Biochemist: This site on a bacterial YncE family protein combines a strand edge and greasy side chains with scattered charges. How does a 68-residue minibinder satisfy them all?

Target: MFVNLEDSSAVQVLDTRTLKPVARWPLWPGTEPTGLAIDRERHRLFAVCADSLMIVMDSENGRVIASLPIGRGVDAAGFDPATRRAYSSNGVGSLTVVQEESPDSIRVLENVATQPGARTMALDEKSHRVLLVSANFGPPPAPTPERPHPRGPVLPGSFVLLVYGE

Starting binder: MAFEIYNIDKVFDEIFEILEKYSKRGPHKKRDKKFRRLLRSHLDVPDSEIDALIDLIIAEYEWRYRRQ

Predicted complex (target, then binder):
């Protein structure tokens, strides 16, 4: 079992039965990972990191296979075993599509324009489509001790479903 | 490669009312059934995508309206 350690910029490996740590693998040059996806068949981890890198890592030994440019504001990662595509949803307003051509040849296929704030994504492995829901917000109100990071109102007409794929 | 955009603003008020009514207590089976019916009436996407959308919309609502 694999878990991102954001503060350590590493992947923690856990024994699936005991949940005890068995290894910790650095993600350098990636820092502060958020999303993590796996290709179980080819033993590849895809960690999306706050420094705008996707780190591709061997899930058996922790060797960094690739460091790929993605967008800013990363949140989620996905992997579709049928297409062997990995995904990074970037809050700046893009979806990075990565193609696993072989276990050792992984490249950015494209960056698709989405919408600023479109971070949360779902991958449907039956349709092979990536789904994002997003809205835009107006200016936030002044912070208070009870609400130090208040949200702005949702802008009318800004709620969208974004579907990538065929 | 295709990228499709669906405006869901029309159904948003109904989604919001359902979330407010059911998210306060109890099991969410009835909520999810209402969501599925509502989404199917406005979107022509496979059933597996409807199910993924229910979870996605709930997560986005919780993140944006209730937890921040």
């Amino acid at each position: 079992m694999f878990v991102n350690l954001e503060d350590s910029s590493a992947v923690q490996v856990l024994d699936t039965r005991t949940l005890k740590p068995v290894a910790r693998w650095p993600l350098w040059p990636g820092t502060e990972p958020t999303g993590l996806a796996i290709d179980r068949e080819r033993h590849r981890l895809f960690a999306v990191c706050a420094d705008s890198l996707m780190i591709v890592m061997d899930s058996e030994n922790g060797r960094v296979i690739a460091s790929l440019p993605i967008g800013r504001g990363v949140d989620a990662a996905g992997f579709d075993p049928a297409t062997r595509r990995a995904y990074s949803s970037n809050g700046v307003g893009s979806l990075t599509v990565v193609q696993e051509e072989s276990p050792d040849s992984i490249r950015v296929l494209e960056n698709v324009a989405t919408q600023p704030g479109a971070r949360t994504m779902a991958l449907d492995e039956k349709s092979h489509r990536v789904l994002l829901v997003s809205a835009n917000f107006g200016p936030p109100p002044a912070p208070t001790p009870e609400r130090p990071h208040p949200r702005g109102p949702v802008l009318p007409g800004s709620f969208v479903l974004l579907v990538y794929g065929e | 490669m295709a990228f499709e955009i669906y405006n869901i603003d029309k159904v948003f008020d109904e989604i919001f009312e359902i979330l407010e009514k059911y998210s306060k207590r109890g099991p969410h089976k009835k909520r999810d059934k209402k969501f599925r019916r509502l989404l199917r009436s406005h979107l022509d996407v496979p059933d597996s995508e409807i199910d993924a959308l229910i979870d996605l919309i709930i997560a986005e609502y919780e993140w944006r309206y209730r937890r921040q």

Structural biologist: It pairs a strand with that edge and rests helices alongside. All structures and binding changes here are computed, not measured. Each design is compared with the template, the best so far.

Biochemist: What about binder glutamate 60 to histidine, in the third helix?

Structural biologist: The glutamate hydrogen-bonds to target Thr120 and touches Val133. The change is predicted to be harmful. No reliable pose emerges, so the cause is unclear.

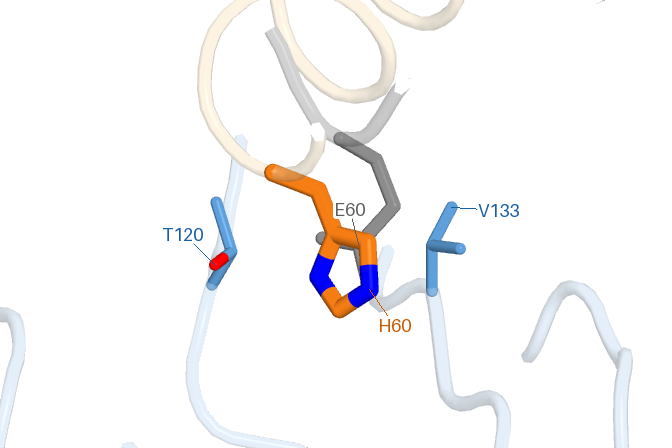
Glutamate 60 to histidine near Thr120 and Val133, with the old side chain gray, the new orange and target residues blue. Dashes in these pictures mark polar contacts in a single prediction; the description keeps to bonds found in a majority of the models.

Biochemist: And isoleucine 8 to leucine, in the loop after the binder's strand?

Structural biologist: The isoleucine contacts target Phe159 and Val160, sharing a backbone hydrogen bond with Phe159. The modelled interaction gets stronger, making this the template. Leucine keeps both Phe159 contacts, and binder Ile15 now reaches that ring too. Shifting the side-chain branch may let the region settle better.

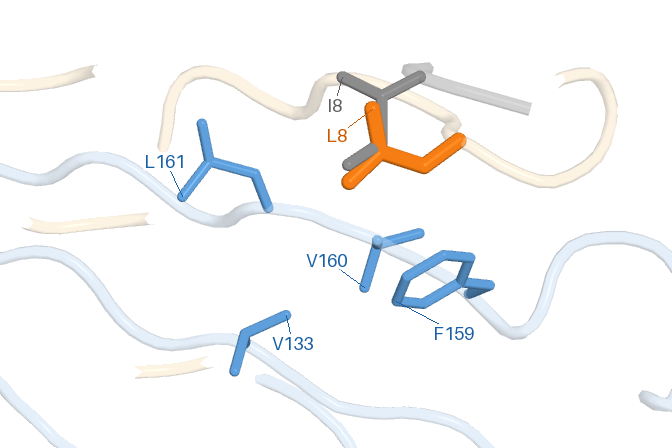
Isoleucine 8 to leucine beside Phe159 and Val160.

Biochemist: Aspartate 9 to lysine, phenylalanine 16 to glutamate and glutamate 49 to tryptophan together?

Structural biologist: Asp9 bonds to the target backbone at Gly157 and Phe159, and Phe16 touches target Arg151. Glu49 forms a salt bridge with target Arg129 and a hydrogen bond with Ser127. The combination is predicted to be very harmful. Lysine loses the backbone bonds, Glu16 finds no steady partner, and tryptophan bonds to target Asp124 and Ser127 but cannot make the bridge. Any of these losses could matter.

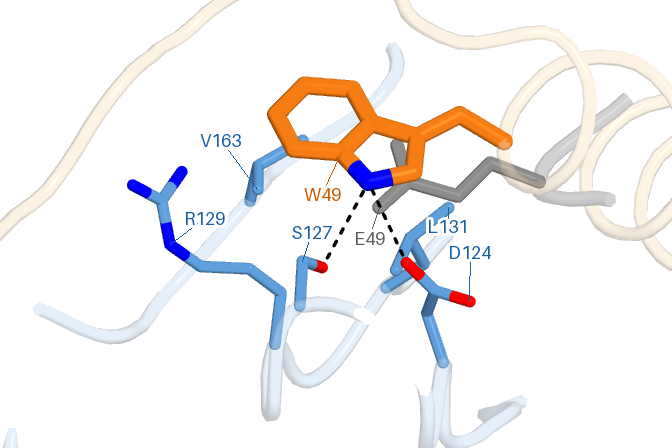
Glutamate 49 to tryptophan among Asp124, Ser127 and Arg129.

Biochemist: Isoleucine 5 to valine, in the binder's strand?

Structural biologist: Ile5 lies against target Val160 and Leu162. Shortening it is predicted to be harmless, and the template stays. Valine reaches both, so the extra carbon seems dispensable.

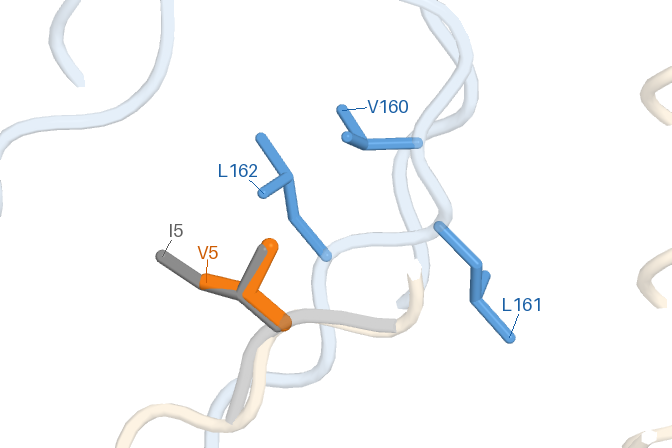
Isoleucine 5 to valine against Val160 and Leu162.

Biochemist: Glutamate 49 to proline?

Structural biologist: Besides bonding to target Arg129 and Ser127, the glutamate touches Leu131 and the like-charged Asp124. The modelled interaction gets much weaker. Proline retains only Leu131. Losing the polar bonds probably outweighs any relief from repulsion, and proline may also disturb the helix.

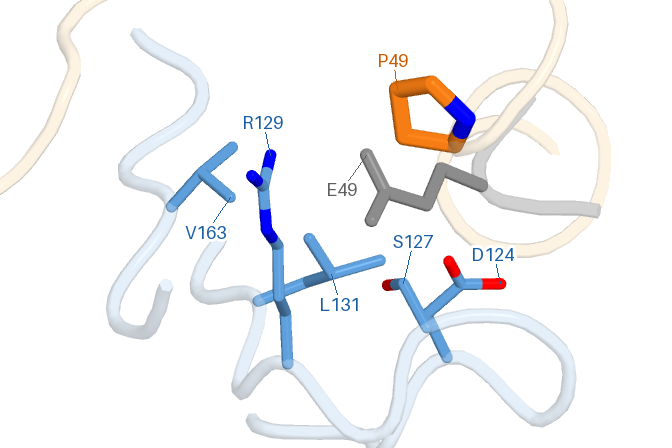
Glutamate 49 to proline near Ser127, Arg129 and Leu131.

Biochemist: Glutamate 60 to histidine with tyrosine 61 to tryptophan?

Structural biologist: In this template, Glu60 pairs with target Arg119 and bonds to Thr120, while Tyr61 has no steady partner. Together they are predicted to be harmful. Histidine only grazes target Thr120, Val133 and Ala135, and tryptophan finds no lasting contact. Histidine's earlier result makes it the likelier cause.

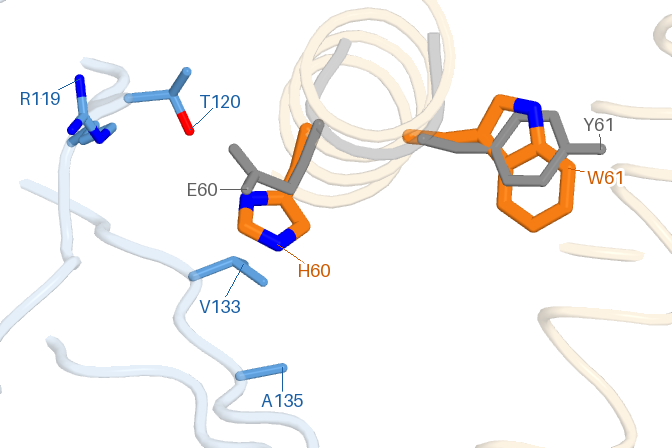
Glutamate 60 to histidine and tyrosine 61 to tryptophan near Arg119, Thr120 and Val133.

Biochemist: Phenylalanine 3 to glutamine and phenylalanine 12 to alanine?

Structural biologist: Phe3, in the strand, covers a broad patch including target Val112, Leu162 and Tyr164. Phe12, in the first helix, meets target Phe137, Arg151, Val154 and Phe159. The pair is predicted to be helpful and enters the template. Glutamine hydrogen-bonds to Tyr164, alanine keeps Val154 and Phe159, and binder Ala2 gains a backbone bond with target Gly165. Longer strand pairing may compensate for lost packing, though neither change can be credited alone.

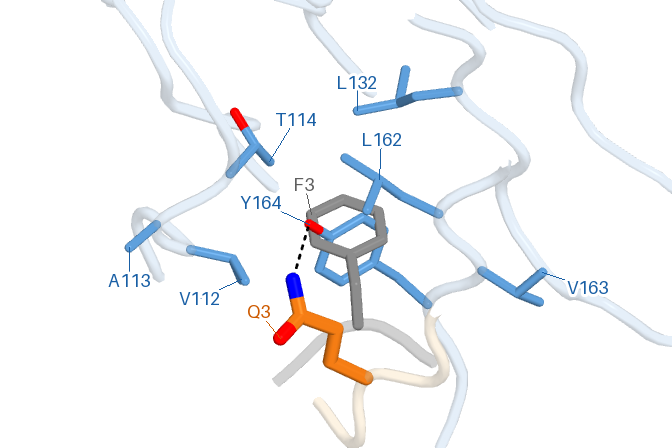
Phenylalanine 3 to glutamine near Val112, Leu162 and Tyr164.

Biochemist: Leucine 8 to arginine?

Structural biologist: The leucine rests on target Phe159 and bonds to its backbone. The modelled interaction becomes far weaker. Arginine still touches Phe159, but the backbone bond disappears. A long, charged side chain probably sits badly in this greasy spot.

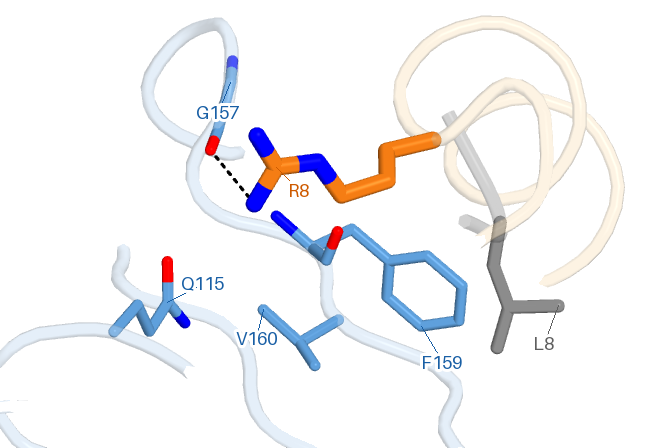
Leucine 8 to arginine near Phe159 and Val160, with the old binder superimposed on the new pose.

Biochemist: Phenylalanine 16 to glutamate, glutamate 60 to leucine and arginine 64 to tyrosine?

Structural biologist: Phe16 contacts target Phe137, Arg151, Val154 and Phe159. Glu60 meets target Thr120 and Val133, while Arg64 touches Phe137 and bonds to the Ala135 backbone. The modelled interaction strengthens, and all three are carried forward. Glu16 forms a salt bridge with Arg151, and Leu60 lies on Val133. Tyr64 contacts Phe137 and Arg151 and bonds to the backbone of target Gly152. Leucine plausibly suits its nonpolar neighbour, but the contributions cannot be separated.

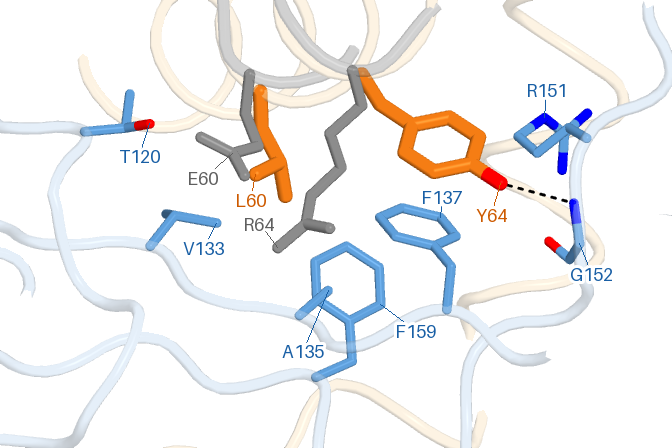
Arginine 64 to tyrosine and glutamate 60 to leucine near Val133, Phe137 and Arg151.

Biochemist: Then tyrosine 64 to aspartate?

Structural biologist: That replaces the ring meeting target Phe137, Arg151 and Gly152. It is predicted to be harmless, without displacing the template. Aspartate keeps only Phe137, which binder Leu60 now also touches, so the tyrosine's other contacts appear optional.

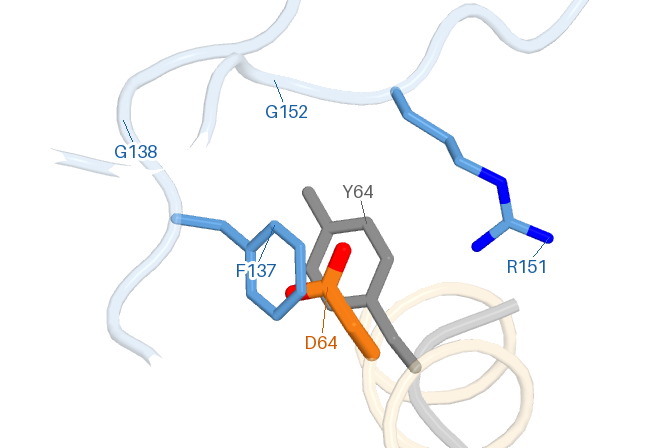
Tyrosine 64 to aspartate near Phe137, Arg151 and Gly152.

Biochemist: Isoleucine 5 to valine, glutamate 16 to phenylalanine and glutamate 17 to aspartate?

Structural biologist: Ile5 touches target Val160 and Leu162, Glu16 pairs with Arg151, and Glu17 has no steady contact. The modelled interaction is about unchanged, so the template stands. Valine keeps its partners, aspartate brushes Arg151, and phenylalanine regains target Phe137, Val154 and Phe159. That packing may offset the lost bridge.

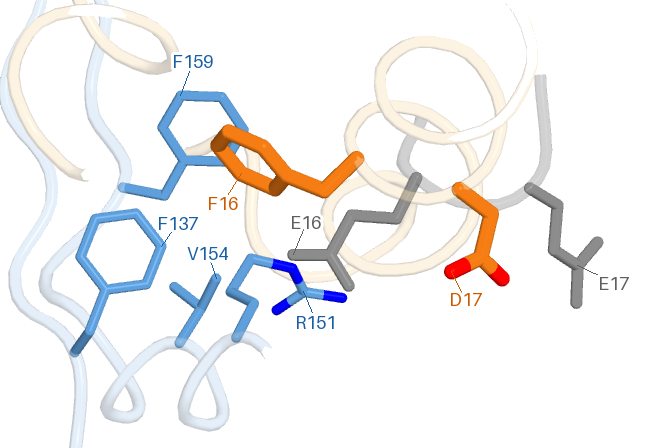
Glutamate 16 to phenylalanine and glutamate 17 to aspartate near Phe137, Arg151 and Phe159.

Biochemist: Glutamate 16 to phenylalanine with leucine 60 to histidine?

Structural biologist: Glu16 holds target Arg151, and Leu60 sits on Val133. This design is predicted to be harmful. Phenylalanine packs as before, while histidine adds target Ser134 and a bond to the Ala135 backbone. Those gains don't explain the decline, but binder Tyr64 loses Arg151 and Gly152, suggesting the helix is nudged aside.

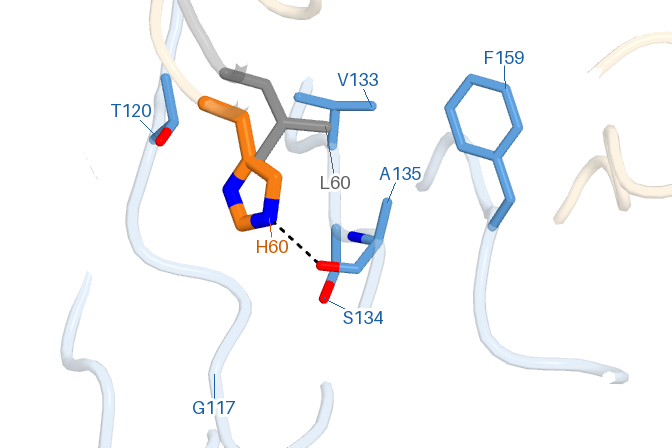
Leucine 60 to histidine beside Val133, Ser134 and Ala135.

Biochemist: And glutamate 16 to phenylalanine alone?

Structural biologist: Giving up the bridge to target Arg151 is predicted to be harmless, and the template remains. The ring packs against Arg151 and its hydrophobic neighbours, while binder Glu20 takes over the bridge. This points to histidine as the previous design's problem.

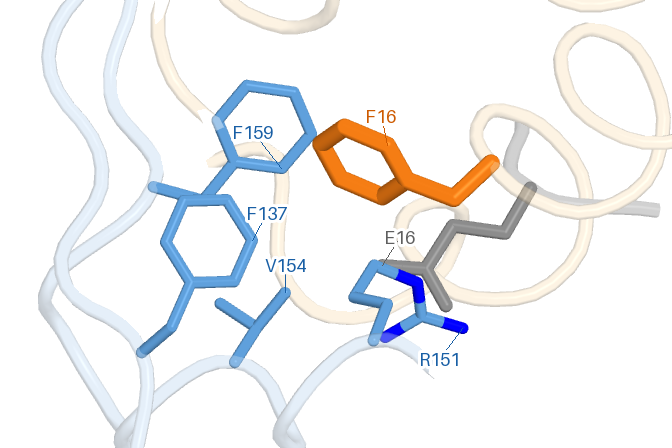
Glutamate 16 to phenylalanine among Phe137, Arg151, Val154 and Phe159.

Biochemist: Leucine 8 to glutamine?

Structural biologist: Here the leucine contacts target Phe159 and Val160, with its backbone bond intact. The modelled interaction gets much weaker. No trustworthy pose results, though a polar amide plausibly fits this hydrophobic spot poorly.

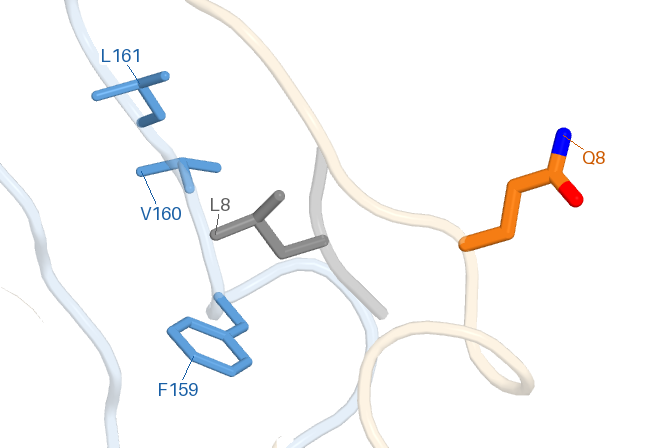
Leucine 8 to glutamine near Phe159 and Val160, with the variant overlaid on the template's pose.

Biochemist: Leucine 8 to arginine on this template?

Structural biologist: Replacing that same contact with target Phe159 and Val160 is predicted to be very harmful. The pose is again uncertain, but the result fits a need for a nonpolar side chain.

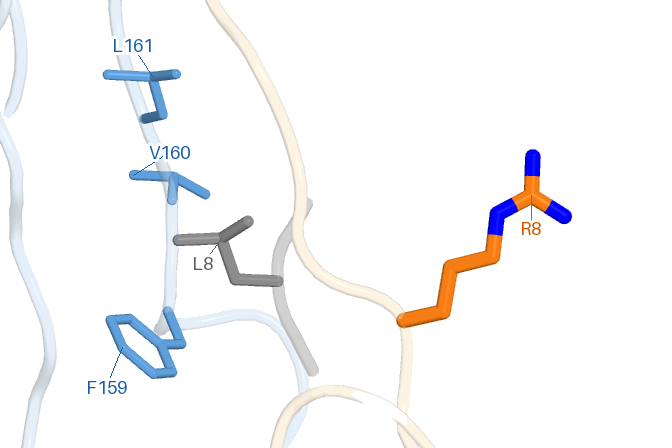
Leucine 8 to arginine near Phe159 and Val160, with the variant overlaid on the template's pose.

Biochemist: Alanine 2 to lysine and isoleucine 57 to alanine?

Structural biologist: Ala2 pairs its backbone with target Gly165, and Ile57, in the third helix, just reaches Phe159. The modelled interaction weakens. Lysine keeps the bond and touches target Glu166, while Ala57 has no steady contact. The contacts explain little, though isoleucine may support the binder's own fold.

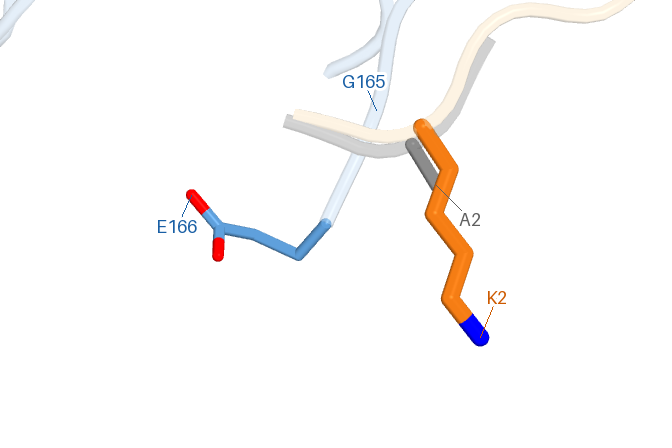
Alanine 2 to lysine beside Gly165 and Glu166.

Biochemist: Glutamate 16 to alanine, proline 46 to threonine and leucine 56 to serine?

Structural biologist: Glu16 pairs with target Arg151, and Pro46, in a loop, skims Arg129. Leu56 nestles among target Thr120, Met121, Ala122, Leu131 and Val133. The set is predicted to be harmful. Alanine loses the bridge, threonine brushes target Asp124, and serine hardly reaches the leucine's partners. Underfilling that patch is a likely cause, though it isn't isolated.

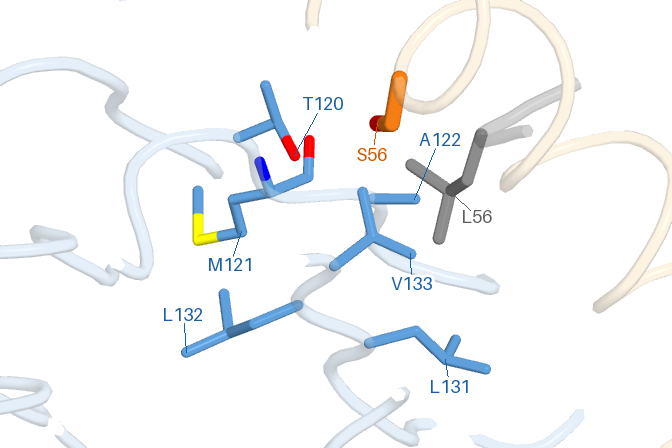
Leucine 56 to serine among Met121, Ala122, Leu131 and Val133.

Biochemist: Which design comes out best?

Structural biologist: The template with Gln3, Leu8, Ala12, Glu16, Leu60 and Tyr64. Its modelled interaction is far stronger than the starting binder's, and its interface is confidently predicted.

Final binder: MAQEIYNLDKVADEIEEILEKYSKRGPHKKRDKKFRRLLRSHLDVPDSEIDALIDLIIALYEWYYRRQ

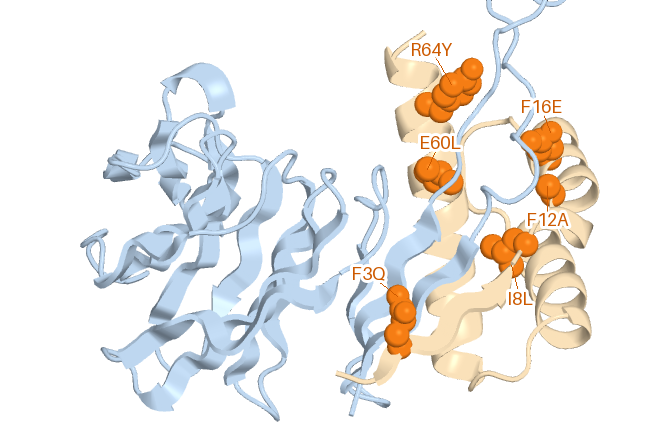
The final complex, with the target pale blue, the binder pale orange and changed side chains as orange spheres.

Biochemist: So what does this target want?

Structural biologist: The predictions favor backbone pairing from binder positions 2, 4, 6 and 8 to target Gly165, Val163, Leu161 and Phe159. They favor leucine at 8, isoleucine or valine at 5, and glutamate at 49 facing target Arg129 and Ser127. Less directly, they support aspartate at 9 and leucines at 56 and 60 over the hydrophobic patch around target Val133. Position 16 accepts glutamate or phenylalanine, and 64 tyrosine or aspartate. They disfavor polar or charged side chains at 8, proline at 49 and histidine at 60.